# Reading a minibinder's interface, change by change

The target is the sulfur carrier subunit of molybdopterin synthase: MNVRYFAAARAAAGVDEERFELPAGSTVESLLAAVLDVERPGPPAGTPPLDRILARSSFLLNEVAVRDRTTVLAAGDVVDVLPPFAGG

The starting design is a 75-residue minibinder: SLAELLYQIRQFREEARSIRLIAQTNPRRARAIFDVVRRNAGETMSPEARRILRGDLRYVERVVEEALRRLAAAQ

The predicted pose of the binder on its target:
């Protein structure tokens, strides 16, 4: 599956898009844990760390809003990461 | 604060640019992203930032709507 990062999430991840291969039955929550396990340079000045951004972000799974992080993913899925406008 | 205002303007314009690019090849995805961004703006953006970006938001909406019309016409 692919993850696409927008705005502050892109800055904190350091890339626009990443590919992940997860076991069958993996969830959005499993994917987010894998995203956080990637070794990265620290976020640029003025950008919160990626874990803080993800905690407050909205997600799309194949054009559908994710309401529950226990949603199961398939290998061809695309997840969009859309942070809020408040830095908080 | 001025810093927060500038942050919100920059973030929205980056997302709007991405939405417009995506609309060129995947209008349904661009629409889904736009809907989330609009909701996030209403919930988390200051009134001043929303006022400044009102035209930007309408422009992105028009681009997405036109892309969807082209998709519908091609079917």
């Amino acid at each position: 599956m692919n993850v696409r990062y927008f705005a502050a999430a892109r800055a904190a991840a350091g890339v626009d898009e990443e590919r992940f291969e997860l076991p069958a039955g993996s969830t959005v929550e499993s994917l987010l844990a894998a995203v956080l396990d990637v070794e990265r340079p620290g976020p640029p000045a003025g950008t919160p760390p990626l874990d803080r951004i993800l905690a407050r972000s909205s997600f799309l799974l194949n054009e559908v809003a994710v309401r529950d992080r226990t949603t199961v993913l398939a290998a061809g899925d695309v997840v969009d990461v859309l942070p809020p406008f408040a830095g908080g | 604060s001025l810093a927060e205002l500038l942050y919100q303007i920059r973030q929205f314009r980056e997302e709007a640019r991405s939405i417009r690019l995506i609309a060129q090849t995947n209008p349904r995805r661009a629409r889904a992203i736009f809907d989330v961004v609009r909701r996030n703006a209403g919930e988390t953006m200051s009134p001043e930032a929303r006022r400044i970006l009102r035209g930007d938001l309408r422009y992105v909406e028009r681009v997405v709507e036109e892309a969807l019309r082209r998709l519908a016409a091609a079917q």

The target's site has a hydrophobic strand surface, formed by Phe6, Leu60 and Leu82, with charged Arg4, Glu63 and Asp80 nearby. It extends to Ala7, Ala8 and the C-terminal loop carrying Pro84 and Phe85. The binder meets it with helices 1 and 2, both of which touch target Phe85.

All structures and binding effects here are inferred by computation rather than observed in experiments. Each trial alters the parent sequence, meaning the best design so far.

## 1. Alanine 32 to serine

Binder Ala32, in helix 2, rests against target Leu60 and Glu63. Is the serine variant a poorer binder than the parent sequence?

Result: Yes, it is predicted to be poorer, so alanine stays. Serine hydrogen-bonds to the backbone of target Glu63 but leaves Leu60. The new bond may not repay the cost of stripping water from a hydroxyl.

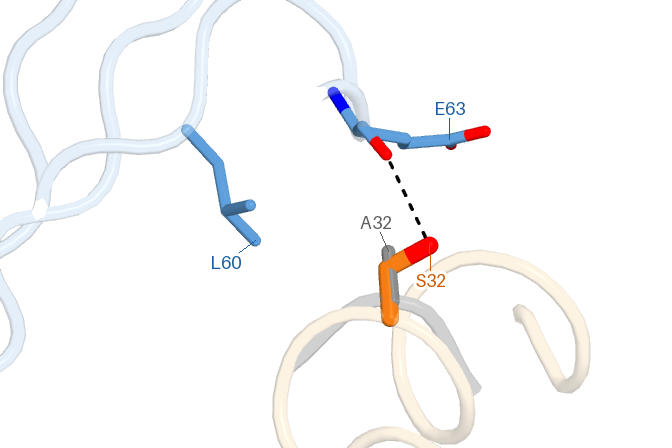
Binder alanine 32 (gray) to serine (orange), with target Leu60 and Glu63 (blue). Here and below, any dashes link polar atoms that lie close in one sampled model; the text counts only contacts that most of the models share.

## 2. Glutamine 8 to leucine

In helix 1, binder Gln8 lies against target Phe85. Does leucine here lose or gain affinity?

Result: It loses predicted affinity and is dropped. Leucine touches target Gly87 instead of Phe85, and the binder gives up contacts with target Leu60 and Pro84. A polar side chain may suit this spot better.

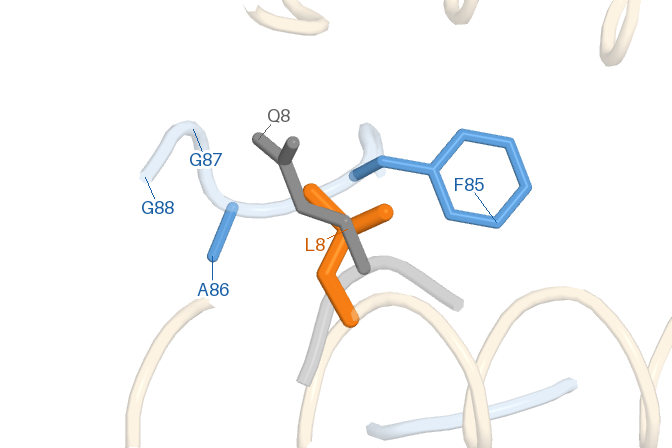
Glutamine 8 to leucine, with target Phe85 and Gly87.

## 3. Arginine 29 to tyrosine

Binder Arg29, in helix 2, forms a salt bridge with target Asp80, touches Glu63 and Val78, and sits near Arg4. What impact does tyrosine have on binding strength?

Result: Predicted binding strength increases greatly, and Tyr29 enters the parent sequence. It hydrogen-bonds to target Arg4 and Asp80 and lies against Leu60, Glu63 and Asp80. Elsewhere, binder Tyr7 reaches target Pro48, and binder Gln11 moves its hydrogen bond from the backbone of target Pro84 to that of Ala8. The likely gain is that neutral tyrosine removes repulsion between the arginines while still engaging the target's charges.

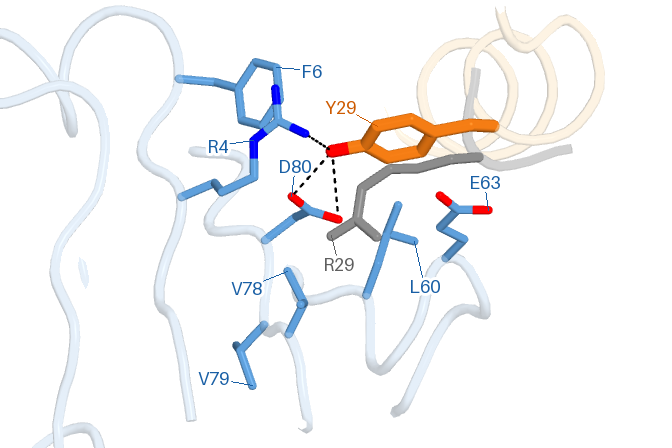
Arginine 29 to tyrosine, with target Arg4, Leu60, Glu63 and Asp80.

## 4. Asparagine 40 to leucine

Binder Asn40, in helix 2, now touches target Phe85 and hydrogen-bonds to the Pro83 backbone. Does leucine make a poorer binder?

Result: No, the prediction is an equivalent binder, and asparagine stays. Leucine meets target Ser58, Leu82 and Phe85, so added packing plausibly offsets the lost bond.

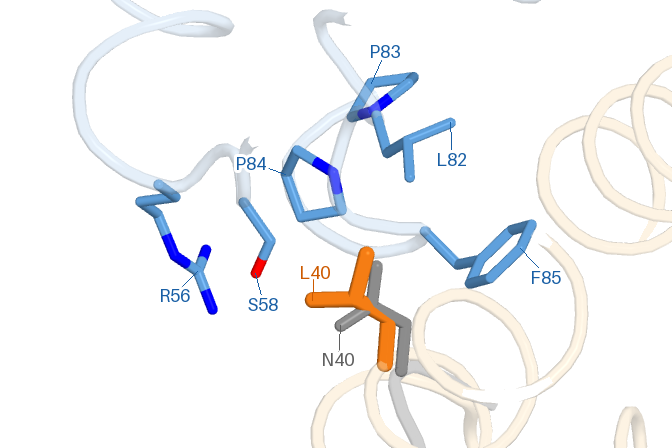
Asparagine 40 to leucine, with target Ser58, Leu82, Pro83 and Phe85.

## 5. Tyrosine 7 to tryptophan

Binder Tyr7, in helix 1, leans on target Pro48. Can you tell whether tryptophan loses or gains affinity?

Result: It loses computed affinity, so tyrosine remains. Tryptophan leaves target Pro48, touching Phe85 and Gly87 and hydrogen-bonding to the Gly46 backbone. Binder Gln8 and Gln11 lose their packing against target Phe85 and Ala8, respectively, which suggests that the larger ring unsettles its neighbors.

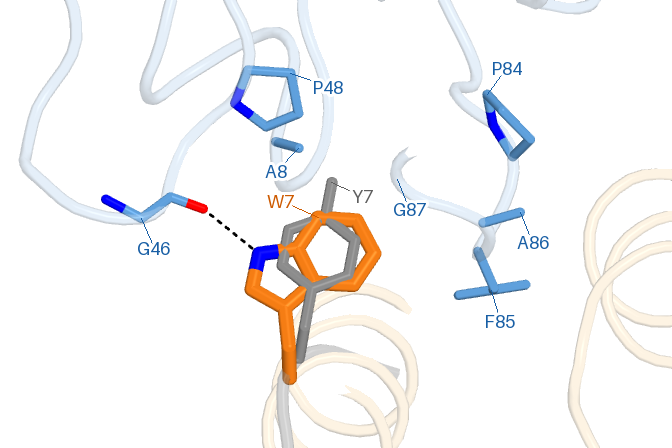
Tyrosine 7 to tryptophan, with target Gly46, Pro48, Phe85 and Gly87.

## 6. Glutamate 15 to phenylalanine

Binder Glu15, in helix 1, contacts target Ala7 and Phe85. How does phenylalanine affect binding strength?

Result: Modelled binding strength increases, and Phe15 is carried forward. The ring keeps those contacts and adds target Phe6, Leu82 and Pro83, while binder Gln11 regains its bond to the backbone of target Pro84. This nonpolar patch probably welcomes a ring more than a charge, enough to outweigh contacts lost by binder Ile33 and Asn40.

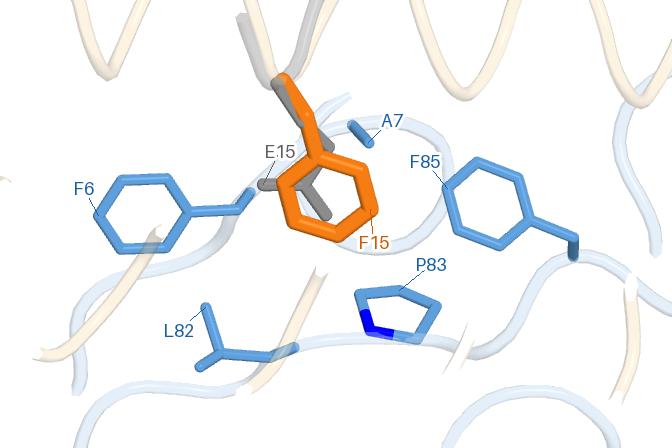
Glutamate 15 to phenylalanine, with target Phe6, Ala7, Leu82, Pro83 and Phe85.

## 7. Asparagine 40 to leucine, alongside Phe15

In the current parent sequence, Asn40 touches target Pro84 and Phe85 without a hydrogen bond. Is the leucine variant a poorer binder in this setting?

Result: No, it is again computed to be equivalent and is not kept. Leucine adds target Leu82, but the extra nonpolar contact brings no evident benefit.

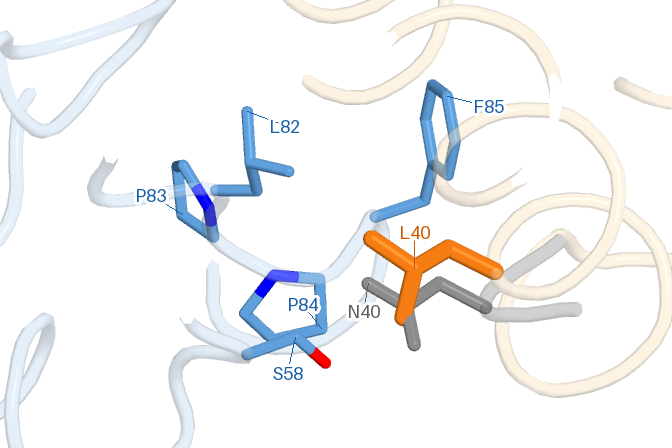
Asparagine 40 to leucine, with target Leu82, Pro84 and Phe85.

## 8. Glutamine 8 to glutamate

Binder Gln8 now both touches target Phe85 and hydrogen-bonds to its backbone. Would you expect glutamate to lose or gain affinity?

Result: Neither gain nor loss is predicted, and glutamine stays. Glutamate still touches target Phe85 but lacks the bond, so shape and polarity may matter more here than that bond does.

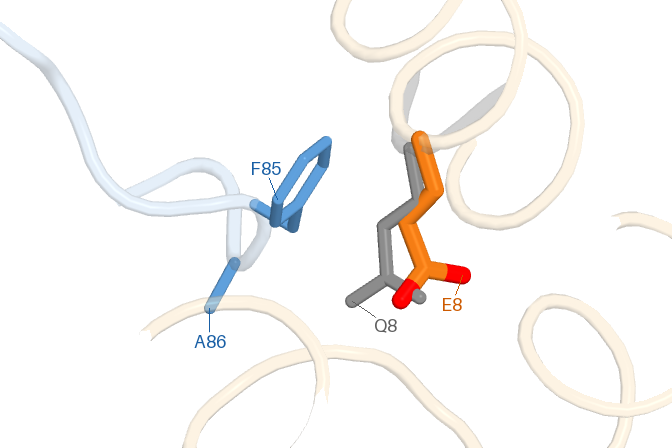
Glutamine 8 to glutamate, with target Phe85 and Ala86.

## 9. Glutamine 8 to tyrosine

Take the same binder Gln8, bonded to the backbone of target Phe85. What does tyrosine do to binding strength?

Result: Predicted binding strength decreases sharply, and the change is discarded. Tyrosine touches target Phe85 without the bond. Binder Tyr7 loses target Ala8, and binder Asn40 and Thr44 lose target Pro84. Since glutamate also lacks the bond, bulk disturbing the loop's fit is the likelier cause.

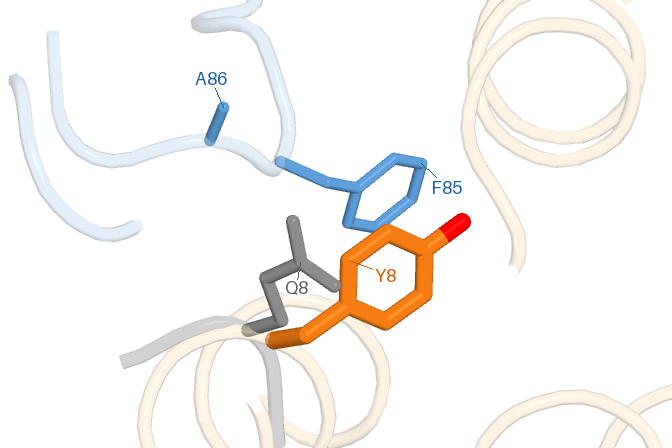
Glutamine 8 to tyrosine, with target Phe85 and Ala86.

## 10. Phenylalanine 15 to lysine

Binder Phe15 sits among target Phe6, Ala7, Leu82, Pro83 and Phe85. Is the lysine variant a poorer binder than the parent sequence?

Result: Yes, it is predicted to be far poorer, so phenylalanine remains. Lysine hydrogen-bonds to the backbone of target Pro83 but loses Phe6 and Leu82. Like glutamate, it seems to bring charge to an oily patch while covering less of it.

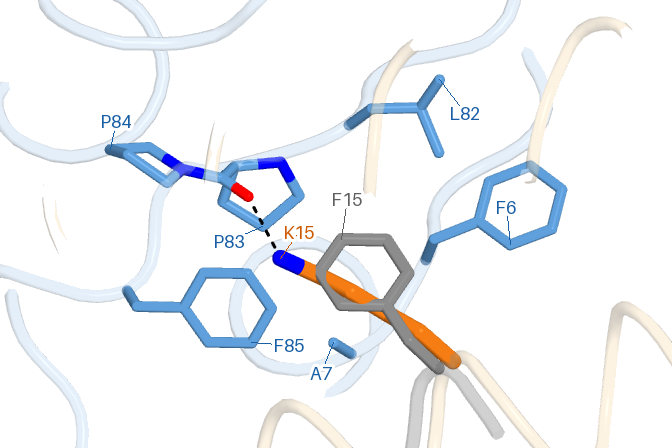
Phenylalanine 15 to lysine, with target Phe6, Leu82, Pro83 and Phe85.

## 11. Alanine 32 to asparagine

By now, binder Ala32 only grazes target Leu60 and Glu63. What is the impact of asparagine on binding strength?

Result: Computed binding strength is essentially unaffected, and alanine stays. Asparagine hydrogen-bonds to the backbone of target Glu63, as serine does, and neither improves the design. Their outcomes may differ because alanine now has less packing to lose.

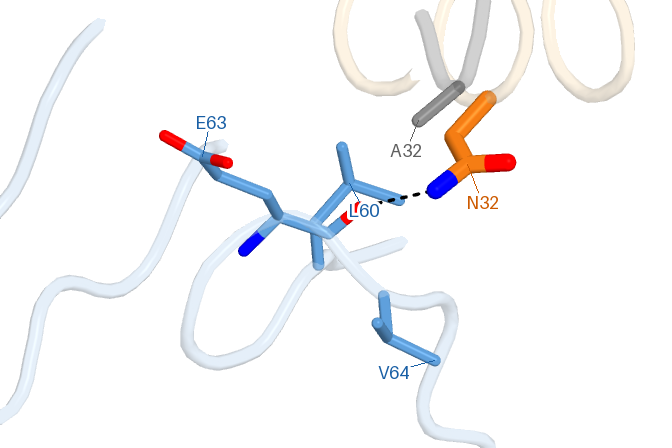
Alanine 32 to asparagine, with target Leu60, Glu63 and Val64.

## 12. Alanine 41 to tryptophan

Binder Ala41, in helix 2, sits against target Phe85. Is affinity lost or gained with tryptophan?

Result: Neither, by prediction, so the parent sequence stands. Tryptophan merely brushes target Phe85, so its bulk apparently adds little. Binder Asn40 gains a hydrogen bond to the target loop, while binder Gln8 and Gln11 lose theirs.

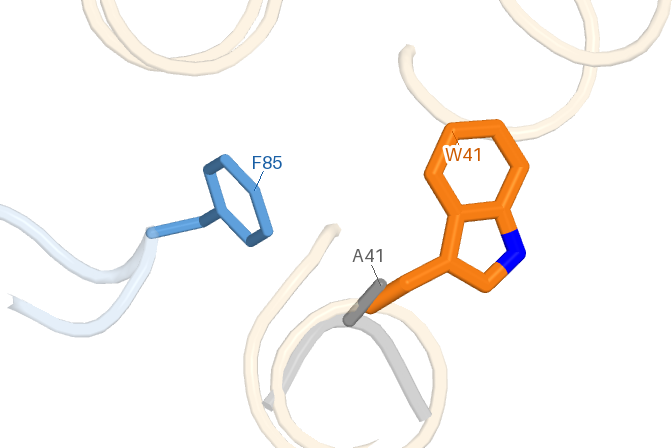
Alanine 41 to tryptophan, with target Phe85.

## 13. Valine 37 to aspartate

Binder Val37, a turn earlier in helix 2, also meets target Phe85. Does aspartate give a poorer binder?

Result: Yes, the modelled binder is poorer, and valine is retained. Aspartate still touches target Phe85, so the contacts alone do not explain the loss. Partly burying a carboxylate against a nonpolar ring is a plausible cost.

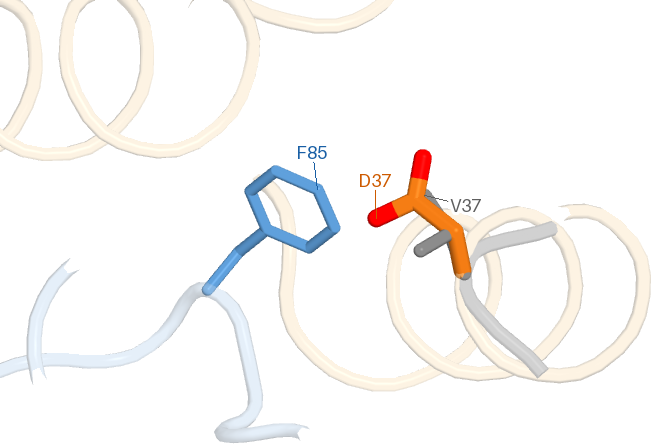
Valine 37 to aspartate, with target Phe85.

## 14. Asparagine 40 to glutamine

Return to binder Asn40, beside target Pro84 and Phe85. Does the longer glutamine lose or gain affinity?

Result: Predicted affinity is about the same, and asparagine stays. Glutamine keeps those contacts and hydrogen-bonds to target Ser58 and the Leu82 backbone. These bonds may simply replace bonds to water.

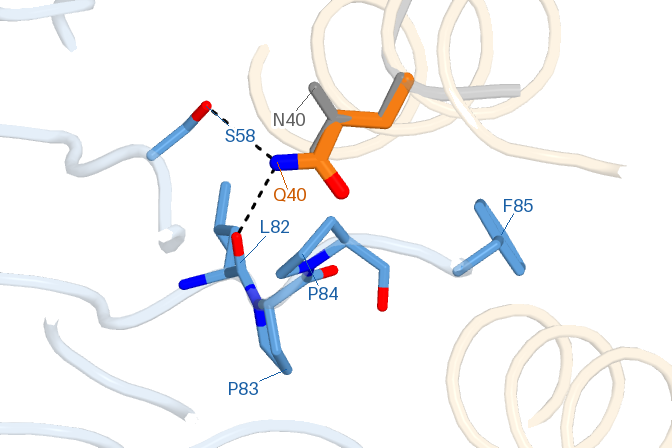
Asparagine 40 to glutamine, with target Ser58, Leu82, Pro84 and Phe85.

## 15. Tyrosine 7 to leucine

Binder Tyr7 now spans target Ala8, Pro48 and Gly87. How does binding strength respond to leucine?

Result: Predicted binding strength decreases, so tyrosine is kept. Leucine touches only target Ala86. Binder Gln8 and Gln11 form hydrogen bonds to that residue's backbone, losing those to target Phe85 and Ala8. Both leucine and tryptophan miss target Pro48, suggesting that tyrosine's shape fits best.

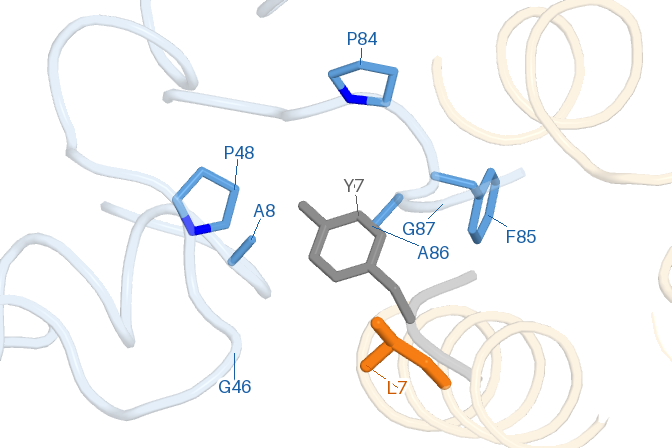
Tyrosine 7 to leucine, with target Ala8, Pro48, Ala86 and Gly87.

## 16. Threonine 44 to methionine

Binder Thr44, at the end of helix 2, touches target Pro84 and Phe85 and hydrogen-bonds to the latter's backbone. Is the methionine variant a poorer binder?

Result: Yes, it is computed to be poorer, and threonine stays. Methionine retains only target Pro84, while binder Tyr7 and Gln11 lose packing against target Ala8. Threonine's short side chain and hydroxyl probably help seat the loop.

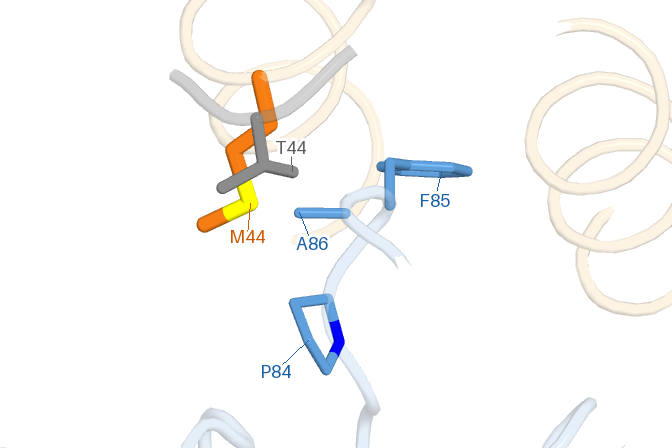
Threonine 44 to methionine, with target Pro84, Phe85 and Ala86.

## What this target wants from a binder

The best design overall combines arginine 29 to tyrosine with glutamate 15 to phenylalanine. It is predicted to bind far better than the start, with a confidently modelled interface.

Its sequence is: SLAELLYQIRQFREFARSIRLIAQTNPRYARAIFDVVRRNAGETMSPEARRILRGDLRYVERVVEEALRRLAAAQ

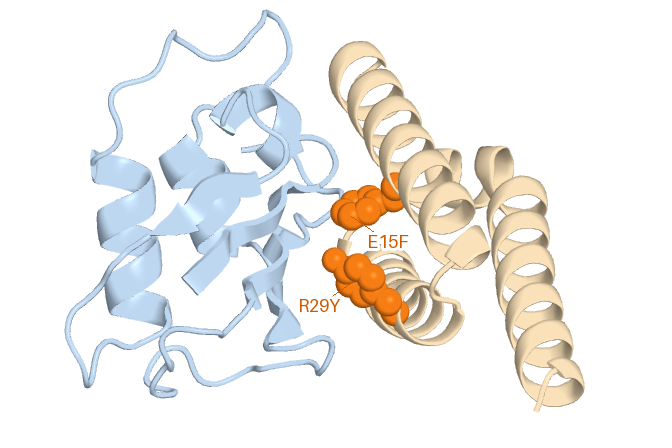
The final complex, with the target pale blue, the binder pale orange, and binder Tyr29 and Phe15 as orange spheres.

The predictions favor aromatic residues with distinct jobs. Binder position 29 suits tyrosine, neutral yet able to hydrogen-bond with target Arg4 and Asp80. Position 15 suits a hydrophobic ring reaching from target Phe6 and Leu82 to Phe85. At position 7, tyrosine against target Pro48 fares better than tryptophan or leucine.

Around target Phe85, they favor glutamine or glutamate at binder position 8, nonpolar valine at 37, and hydrogen-bonding threonine at 44. Binder Gln11, Phe12 and Met45 also touch this ring, though no trial changes them. Binder positions 40 and 41 tolerate the replacements tried without benefiting, so a new contact need not mean higher predicted affinity.

In the binder, the predictions argue against charge at 15, aspartate at 37, arginine at 29, leucine or especially tyrosine at 8, methionine at 44 and, at least in the starting design, serine at 32.